The target was the cell division protein SepF from Prevotellaceae, or possibly one domain of it.

Target sequence: MVQVITREWEIAKTYIYEVALRDGMIRLDWNDFEMKAWKSKPAVAVKVDEPLGISEMSVKAIDEIKKNINNTLSSVIIIISYKKDQPLMMDELGGMNECLSRLAEEDVEINWGVQEADEITNSRSMTVFAFEKL

The binder was a 120-residue nanobody. Both chains were numbered sequentially, without an antibody numbering scheme.

Starting design: EVQLAESGGGLVEPGGSLRLSCAASGRISSGTYMGWGRQAPGKQRELVATIDNDGRTNYVDSVKGRFTISRDNAKNTVYLQMNSLKPEDTAVYYCNALSQGRSYRIDESWGQGTQVTVSS

Structure prediction before any mutation:
């Protein structure tokens, strides 16, 4: 399933309940979202819960973001979720490097985190929060 | 660029203890997590424990209560105290630096590793 959230209040609510209130090996908190929201506009959040590797999920999420923004992409927050009984392997995180490199070439600022989420359907899920330049 | 050097590994009996050290040199940006990962024979590298600049720690369930990560910012060094060691903890242990800042890449900065063997 790919879910696209475009209402600003829903984007913030999704971040609070699905990111900022969760523990994880690489945590993000509300301040990480708030700092970007002061500099730029929260424009879209994309949730990918499909039987894909991290590299493929990142490509799919970014493609959906670009379909749903009206201005230049300023920054993203990327959250990788895994089920408790299927812990994330560090080699899997390397799957994002090409996506991160392309975003960096476009001058997009990136924050990322890794957290546990047992409600996801697949072994891994990705959520990307995108912010547009003002 | 960060350079990492692990030490403190060895052979120990089940129930024993070891303390790993990781000396970091070079520039470490704010918002960087330091961590320990391990690679058992025939397996992929697992992230085991992390610590941020504020000292907040996180662990995988398999080591909670037995392992403690700590950081000495003045020495730019990260430690992993491993107690109640089990044969399943046998692995090469790697220190890593993971950046989550603004335009940072996922950095696969790993040291050369230090072998921990738990055997009766």
């Amino acid at each position: 399933m790919v879910q696209v959230i475009t209402r600003e209040w829903e984007i913030a609510k999704t971040y609070i309940y699905e990111v900022a209130l969760r523990d994880g090996m690489i945590r993000l908190d509300w301040n990480d979202f708030e700092m970007k929201a002061w500099k730029s506009k929260p424009a879209v959040a994309v949730k990918v819960d499909e039987p894909l590797g991290i590299s493929e999920m990142s490509v799919k999420a970014i493609d959906e973001i670009k379909k749903n923004i009206n201005n230049t992409l300023s920054s993203v927050i990327i959250i990788i979720s895994y089920k408790k009984d299927q812990p994330l392997m560090m080699d899997e995180l390397g799957g994002m490097n090409e996506c991160l490199s392309r975003l960096a070439e476009e001058d997009v600022e990136i924050n990322w985190g890794v957290q546990e989420a047992d409600e996801i359907t697949n072994s891994r899920s990705m959520t990307v929060f995108a912010f547009e330049k003002l | 660029e960060v350079q990492l050097a692990e030490s403190g590994g060895g052979l120990v009996e089940p129930g024993g203890s070891l303390r790993l050290s990781c000396a970091a040199s070079g520039r470490i940006s704010s918002g960087t997590y330091m961590g320990w990962g391990r690679q058992a024979p025939g397996k992929q590298r697992e992230l085991v424990a992390t610590i941020d600049n504020d000292g907040r720690t996180n662990y995988v369930d398999s080591v909670k209560g037995r392992f403690t990560i700590s950081r000495d910012n003045a020495k730019n060094t990260v430690y992993l105290q491993m107690n109640s060691l089990k044969p399943e903890d046998t692995a090469v242990y790697y220190c890593n630096a993971l950046s989550q800042g603004r335009s940072y890449r996922i950095d696969e900065s790993w040291g050369q590793g230090t072998q921990v063997t738990v055997s009766s």

The site on the target spanned the loop around Met25 to Arg27, the loop and helix from Lys84 to Ala104, and the strand carrying Trp112. Every structure and every effect on binding was a computational judgment of a modelled interface, not a measurement.

## Candidate 1

In the binder's CDR3, serine 99 went to tryptophan, arginine 102 to glutamate and serine 103 to tyrosine. Ser99 and Arg102 had made backbone hydrogen bonds with target Trp112 and Ile110, respectively. Arg102 also lay against target Glu109, and Ser103 grazed Ile110.

With these installed, the binder was predicted to be far inferior. No reliable pose emerged. Added bulk or repulsion from target Glu109 may have disturbed the backbone pairing.

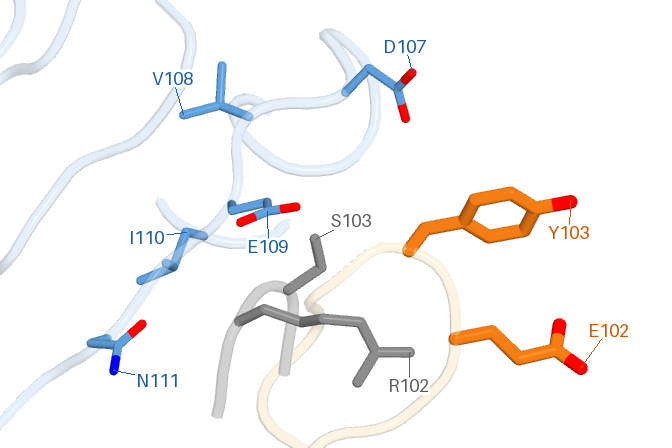
Arginine 102 to glutamate and serine 103 to tyrosine, overlaid on the earlier pose near target Glu109 and Ile110, with old side chains gray, new ones orange and target residues blue. These views use one predicted model apiece and draw its polar contacts as dashes; the discussion ignores those that don't recur across predictions.

## Candidate 2

Asparagine 58 went to glycine in CDR2, with serine 99 to histidine and serine 103 to threonine. Asn58 had rested on target Gly24 and Met25, hydrogen-bonding to the Gly24 backbone.

The changes improved predicted binding, and this became the working design. His99 kept the backbone bond to target Trp112, while Gly58 and Thr103 made only glancing contact. Binder Arg56 gained a salt bridge with target Asp29, and binder Thr57 a backbone bond to target Arg27. Glycine may have let CDR2 settle closer, though no change was tested alone.

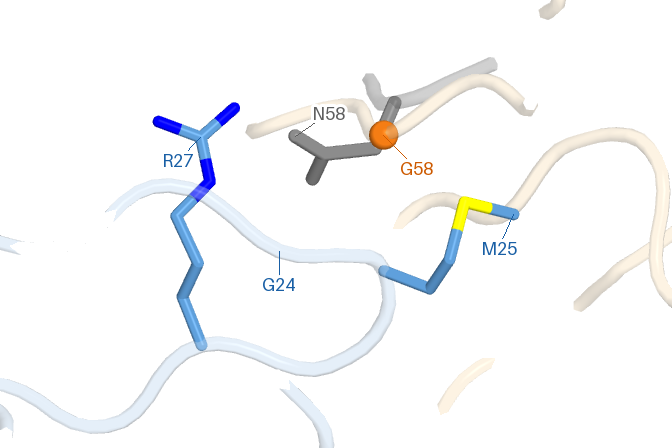
Asparagine 58 to glycine, beside target Gly24, Met25 and Arg27.

## Candidate 3

Glycine 58 went to leucine and tyrosine 59 to alanine. Both old residues had brushed target Met25.

Edited this way, the binder was expected to bind far less strongly, and the model could not place it confidently. Leucine may have crowded the target loop, or losing tyrosine may have unsettled CDR2.

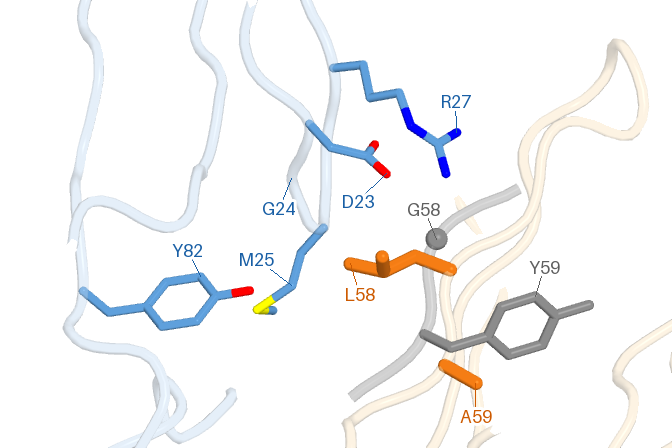
Glycine 58 to leucine and tyrosine 59 to alanine, near target Gly24 and Met25.

## Candidate 4

Glutamine 100 and tyrosine 104 each went to arginine. Gln100 had contacted target Ile26 and hydrogen-bonded with Trp112, and Tyr104 had leaned on target Ala104.

The binder was predicted to be about equivalent, and the working design stood. Arg100 reached target Leu28 and the Arg27 backbone, while Arg104 retained the Ala104 contact. New contacts apparently offset those lost.

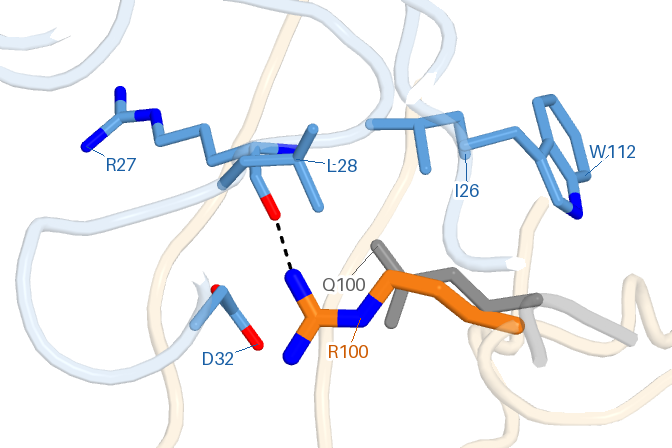
Glutamine 100 to arginine, among target Ile26, Arg27, Leu28 and Trp112.

## Candidate 5

Glycine 58, in faint contact with target Gly24, Met25 and Arg27, went to tyrosine.

This weakened predicted binding. Tyr58 packed against the loop and hydrogen-bonded to target Tyr82 and Glu116, but binder Thr50 lost its packing on target Met25 and binder Arg56 its bridge to target Asp29. The ring probably made its contacts by displacing its neighbours.

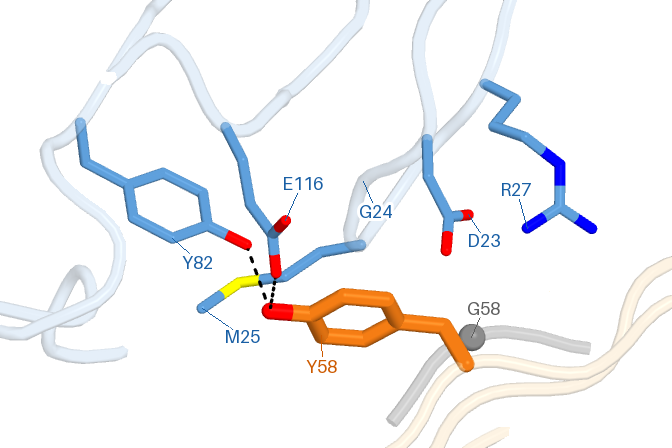
Glycine 58 to tyrosine, with target Gly24, Met25, Tyr82 and Glu116.

## Candidate 6

Tyrosine 33 in CDR1 went to methionine. It had covered target Ile26 and hydrogen-bonded to the Arg27 backbone.

The edited binder was expected to bind about as strongly and was not adopted. Met33 kept the Ile26 contact without the hydrogen bond, suggesting that nonpolar packing mattered more than the hydroxyl.

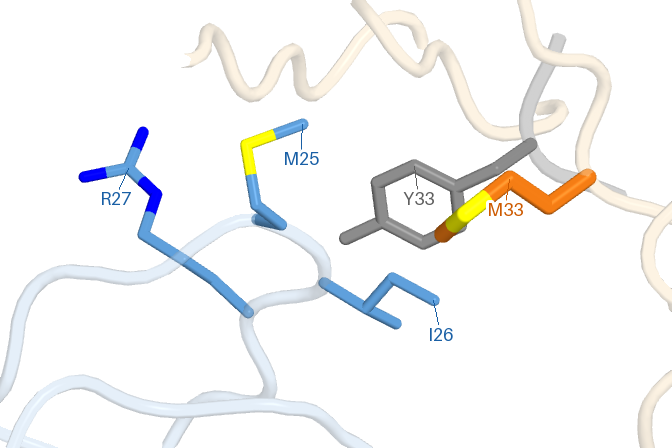
Tyrosine 33 to methionine, beside target Ile26 and Arg27.

## Candidate 7

Arginine 105 in CDR3, which lay against target Asn97, went to lysine.

With lysine installed, the binder was computed to be roughly equivalent, so arginine stayed. Lys105 made the same contact, as might be expected of another long, positive side chain.

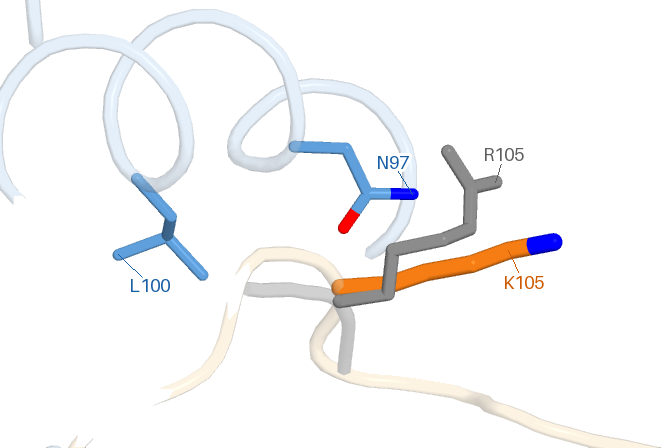
Arginine 105 to lysine, near target Asn97 and Leu100.

## Candidate 8

Threonine 57 went to glutamine and glycine 58 to methionine. Thr57's backbone had bonded to target Arg27, and Gly58 had skimmed the same loop.

The pair greatly weakened predicted binding and left no dependable pose. Crowding at position 58 was again plausible, although glutamine could have contributed.

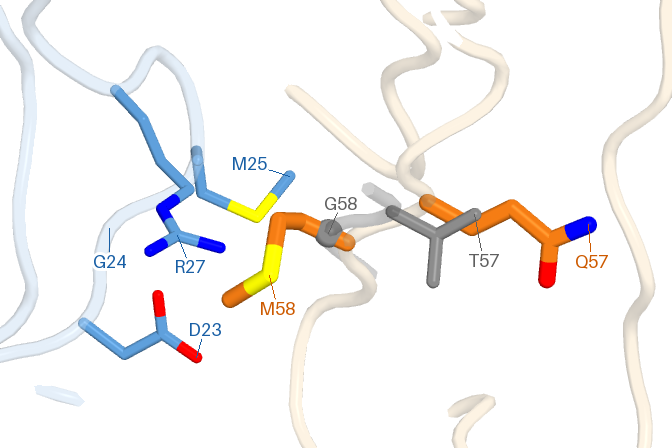
Threonine 57 to glutamine and glycine 58 to methionine, near target Gly24, Met25 and Arg27.

## Candidate 9

Tyrosine 33, the partner of target Ile26 and the Arg27 backbone, went to tryptophan.

So edited, the binder was predicted to bind more strongly, and it became the working design. Trp33 packed against both residues, and binder Arg56 gained bonds to the target's Arg27 backbone and Asp32. The broader ring likely covered the loop better, outweighing the lost hydroxyl.

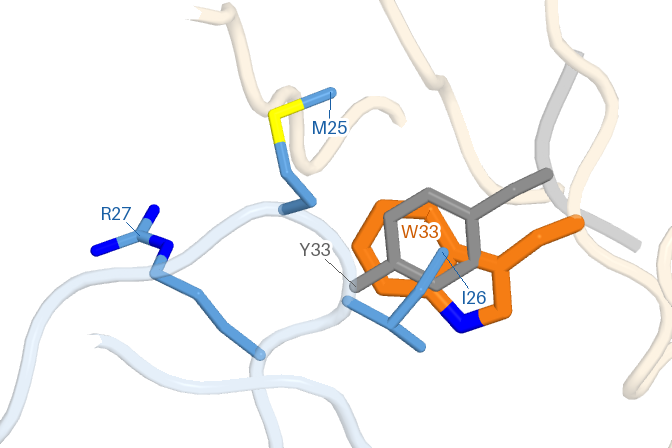
Tyrosine 33 to tryptophan, with target Met25, Ile26 and Arg27.

## Candidate 10

Tyrosine 104 went to proline and isoleucine 106 to arginine. Tyr104 had touched target Ser101 and Ala104, while Ile106 had nestled among target Leu93, Met96, Leu100 and Trp112.

With both installed, the binder was modelled as inferior. Pro104 only grazed target Asn97, and Arg106 left the hydrophobic patch for a salt bridge with target Asp91. That was probably a poor trade, and proline may also have bent the loop.

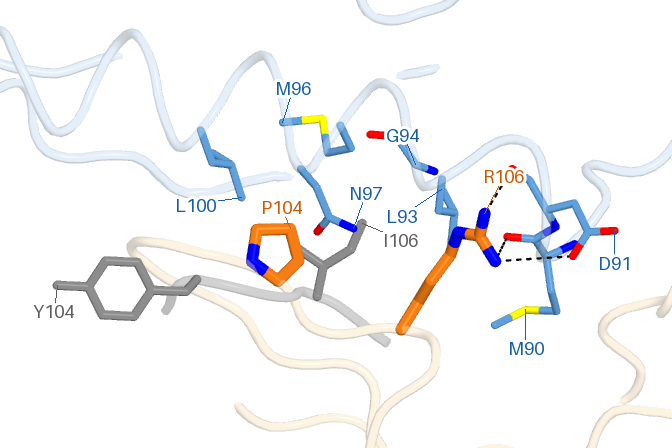
Tyrosine 104 to proline and isoleucine 106 to arginine, with the old binder overlaid on the new pose near target Asp91, Leu93 and Asn97.

## Candidate 11

Tryptophan 33 went to tyrosine, arginine 56 to glutamine and aspartate 107 to isoleucine. Trp33 had covered target Ile26 and Arg27, Arg56 had bridged to target Asp29 and Asp32, and Asp107 had been peripheral.

Together they weakened predicted binding. Tyr33 resumed its earlier contacts, Gln56 made no salt bridges, and Ile107 found no stable partner. Undoing the tryptophan gain probably contributed, perhaps along with the lost charge.

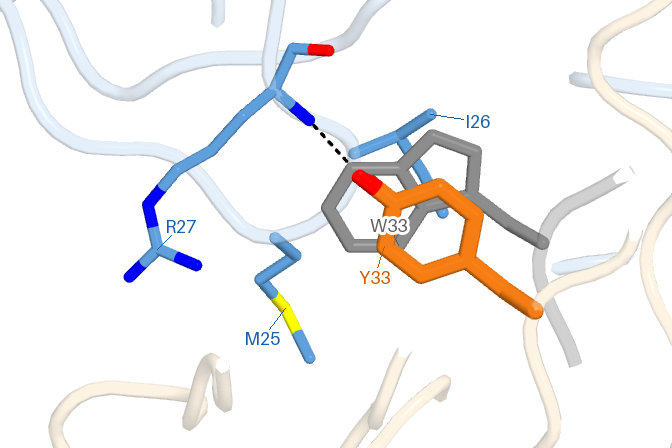
Tryptophan 33 to tyrosine, beside target Ile26 and Arg27.

## Candidate 12

Tyrosine 104, resting on target Ser101 and Ala104, went to arginine.

The binder was expected to bind about as strongly, and tyrosine was retained. Arg104 still lay against Ser101, so this position seemed not to need a ring.

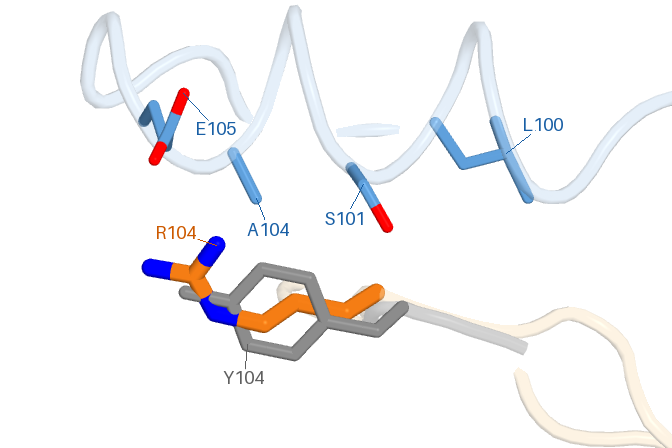
Tyrosine 104 to arginine, near target Ser101 and Ala104.

## Candidate 13

Methionine 34 in CDR1 went to valine and arginine 105 to alanine. Met34 had made no lasting target contact, and Arg105 had lain against target Asn97.

With these installed, the binder was predicted to be far superior and became the working design. Ala105 tucked against target Met96 and Trp112, its backbone bonding to Asn97. Framework Gln44 and Arg45 gained contacts with target Asp91. A small side chain probably let CDR3 reseat on the hydrophobic patch, but Val34, though still out of contact, could have helped indirectly.

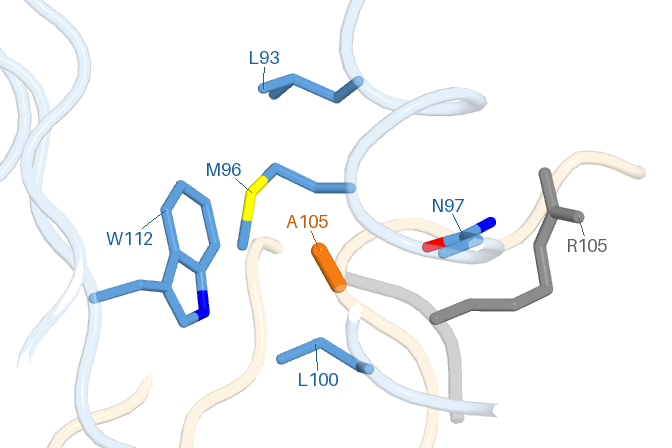
Arginine 105 to alanine, with the old binder overlaid on the new pose near target Met96, Asn97 and Trp112.

## Candidate 14

Tyrosine 59 went to arginine and glutamine 100 to aspartate. Tyr59 had brushed target Met25, and Gln100 had packed against target Trp112 and bonded to its backbone.

The changes weakened predicted binding. Arg59 remained marginal, and Asp100 scarcely reached the target strand. Aspartate may have been too short where glutamine and arginine had both found partners, though it was not tested alone.

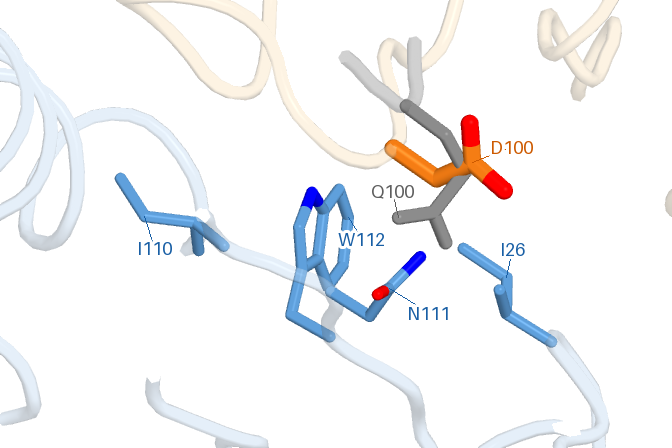
Glutamine 100 to aspartate, beside target Ile110, Asn111 and Trp112.

## Candidate 15

Isoleucine 106 went to lysine and glutamate 108 to arginine. Ile106 had packed against target Met90 and Leu93, and both old residues had hydrogen-bonded to target Asn97.

Edited this way, the binder was expected to bind far less strongly. Lys106 held no consistent contact, Arg108 only skimmed the helix, and framework contacts with target Asp91 were lost. A charge at 106 again appeared ill-suited to the nonpolar surface, though losing Glu108 may also have mattered.

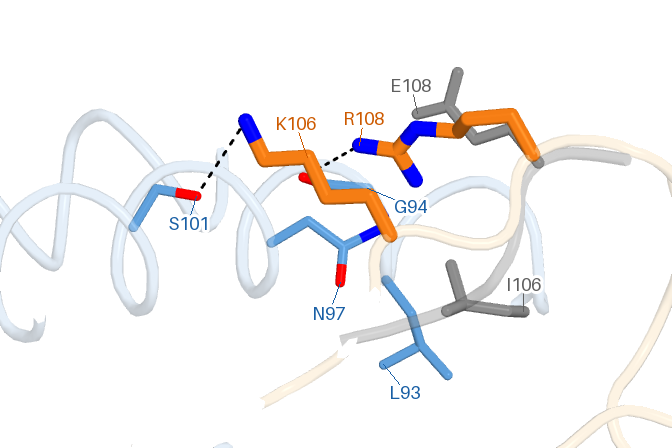
Isoleucine 106 to lysine and glutamate 108 to arginine, with the old binder overlaid on the new pose near target Leu93 and Asn97.

## Candidate 16

Threonine 103 and alanine 105 each went to tyrosine. Thr103 had touched target Ala104, and Ala105 had sat against target Met96 and Trp112.

With both installed, the binder was predicted to be far inferior. Tyr103 lost contact, and Tyr105 merely grazed target Asn97. The ring probably could not fit where alanine had, although either change could have been responsible.

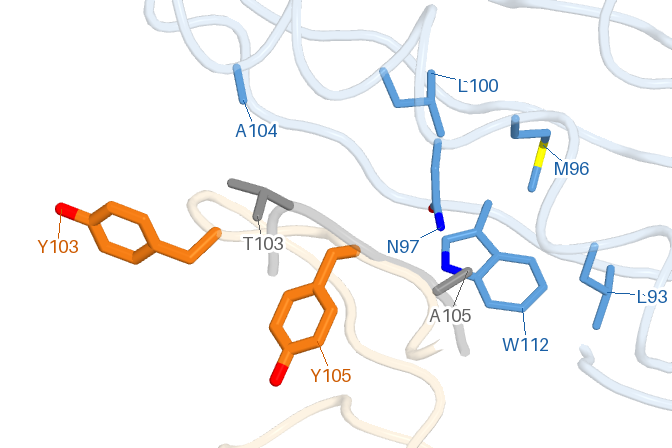
Threonine 103 and alanine 105 to tyrosine, near target Met96, Asn97, Ala104 and Trp112.

## What the predictions favored

Candidate 13 was the best overall, with a confidently modelled interface and far better predicted binding than the start. It carried Trp33, Val34, Gly58, His99, Thr103 and Ala105.

Final design: EVQLAESGGGLVEPGGSLRLSCAASGRISSGTWVGWGRQAPGKQRELVATIDNDGRTGYVDSVKGRFTISRDNAKNTVYLQMNSLKPEDTAVYYCNALHQGRTYAIDESWGQGTQVTVSS

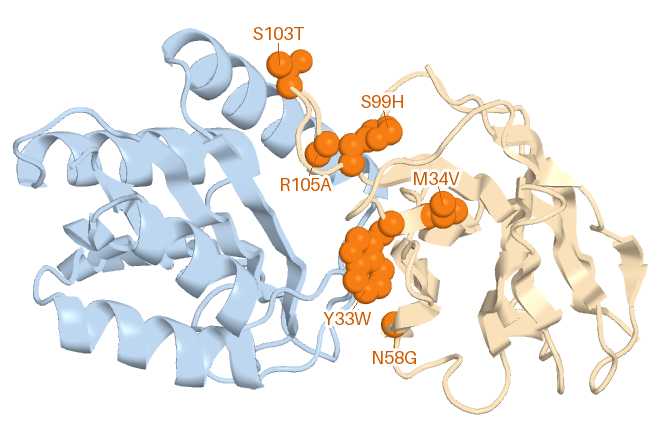
The final complex, with the target pale blue, the binder pale orange and side chains that differ from the start as orange spheres.

Against the target's Met25 to Arg27 loop, the predictions favored a broad aromatic at binder position 33 and glycine at 58. On the target's hydrophobic patch of Met90, Leu93, Met96 and Trp112, they favored small Ala105 beside nonpolar Ile106, both with backbone bonds to target Asn97. Binder position 100 seemed to need a long polar side chain, while 104 accepted tyrosine or arginine. Framework residues 44 to 47 and Trp110, never varied, held the target's Pro87 to Asp91 stretch.

The predictions argued against bulk at binder position 58 and, from combined changes only, against a ring at 105, positive charge at 106 and aspartate at 100. Close fit and nonpolar packing generally fared better than polar contacts gained at their expense.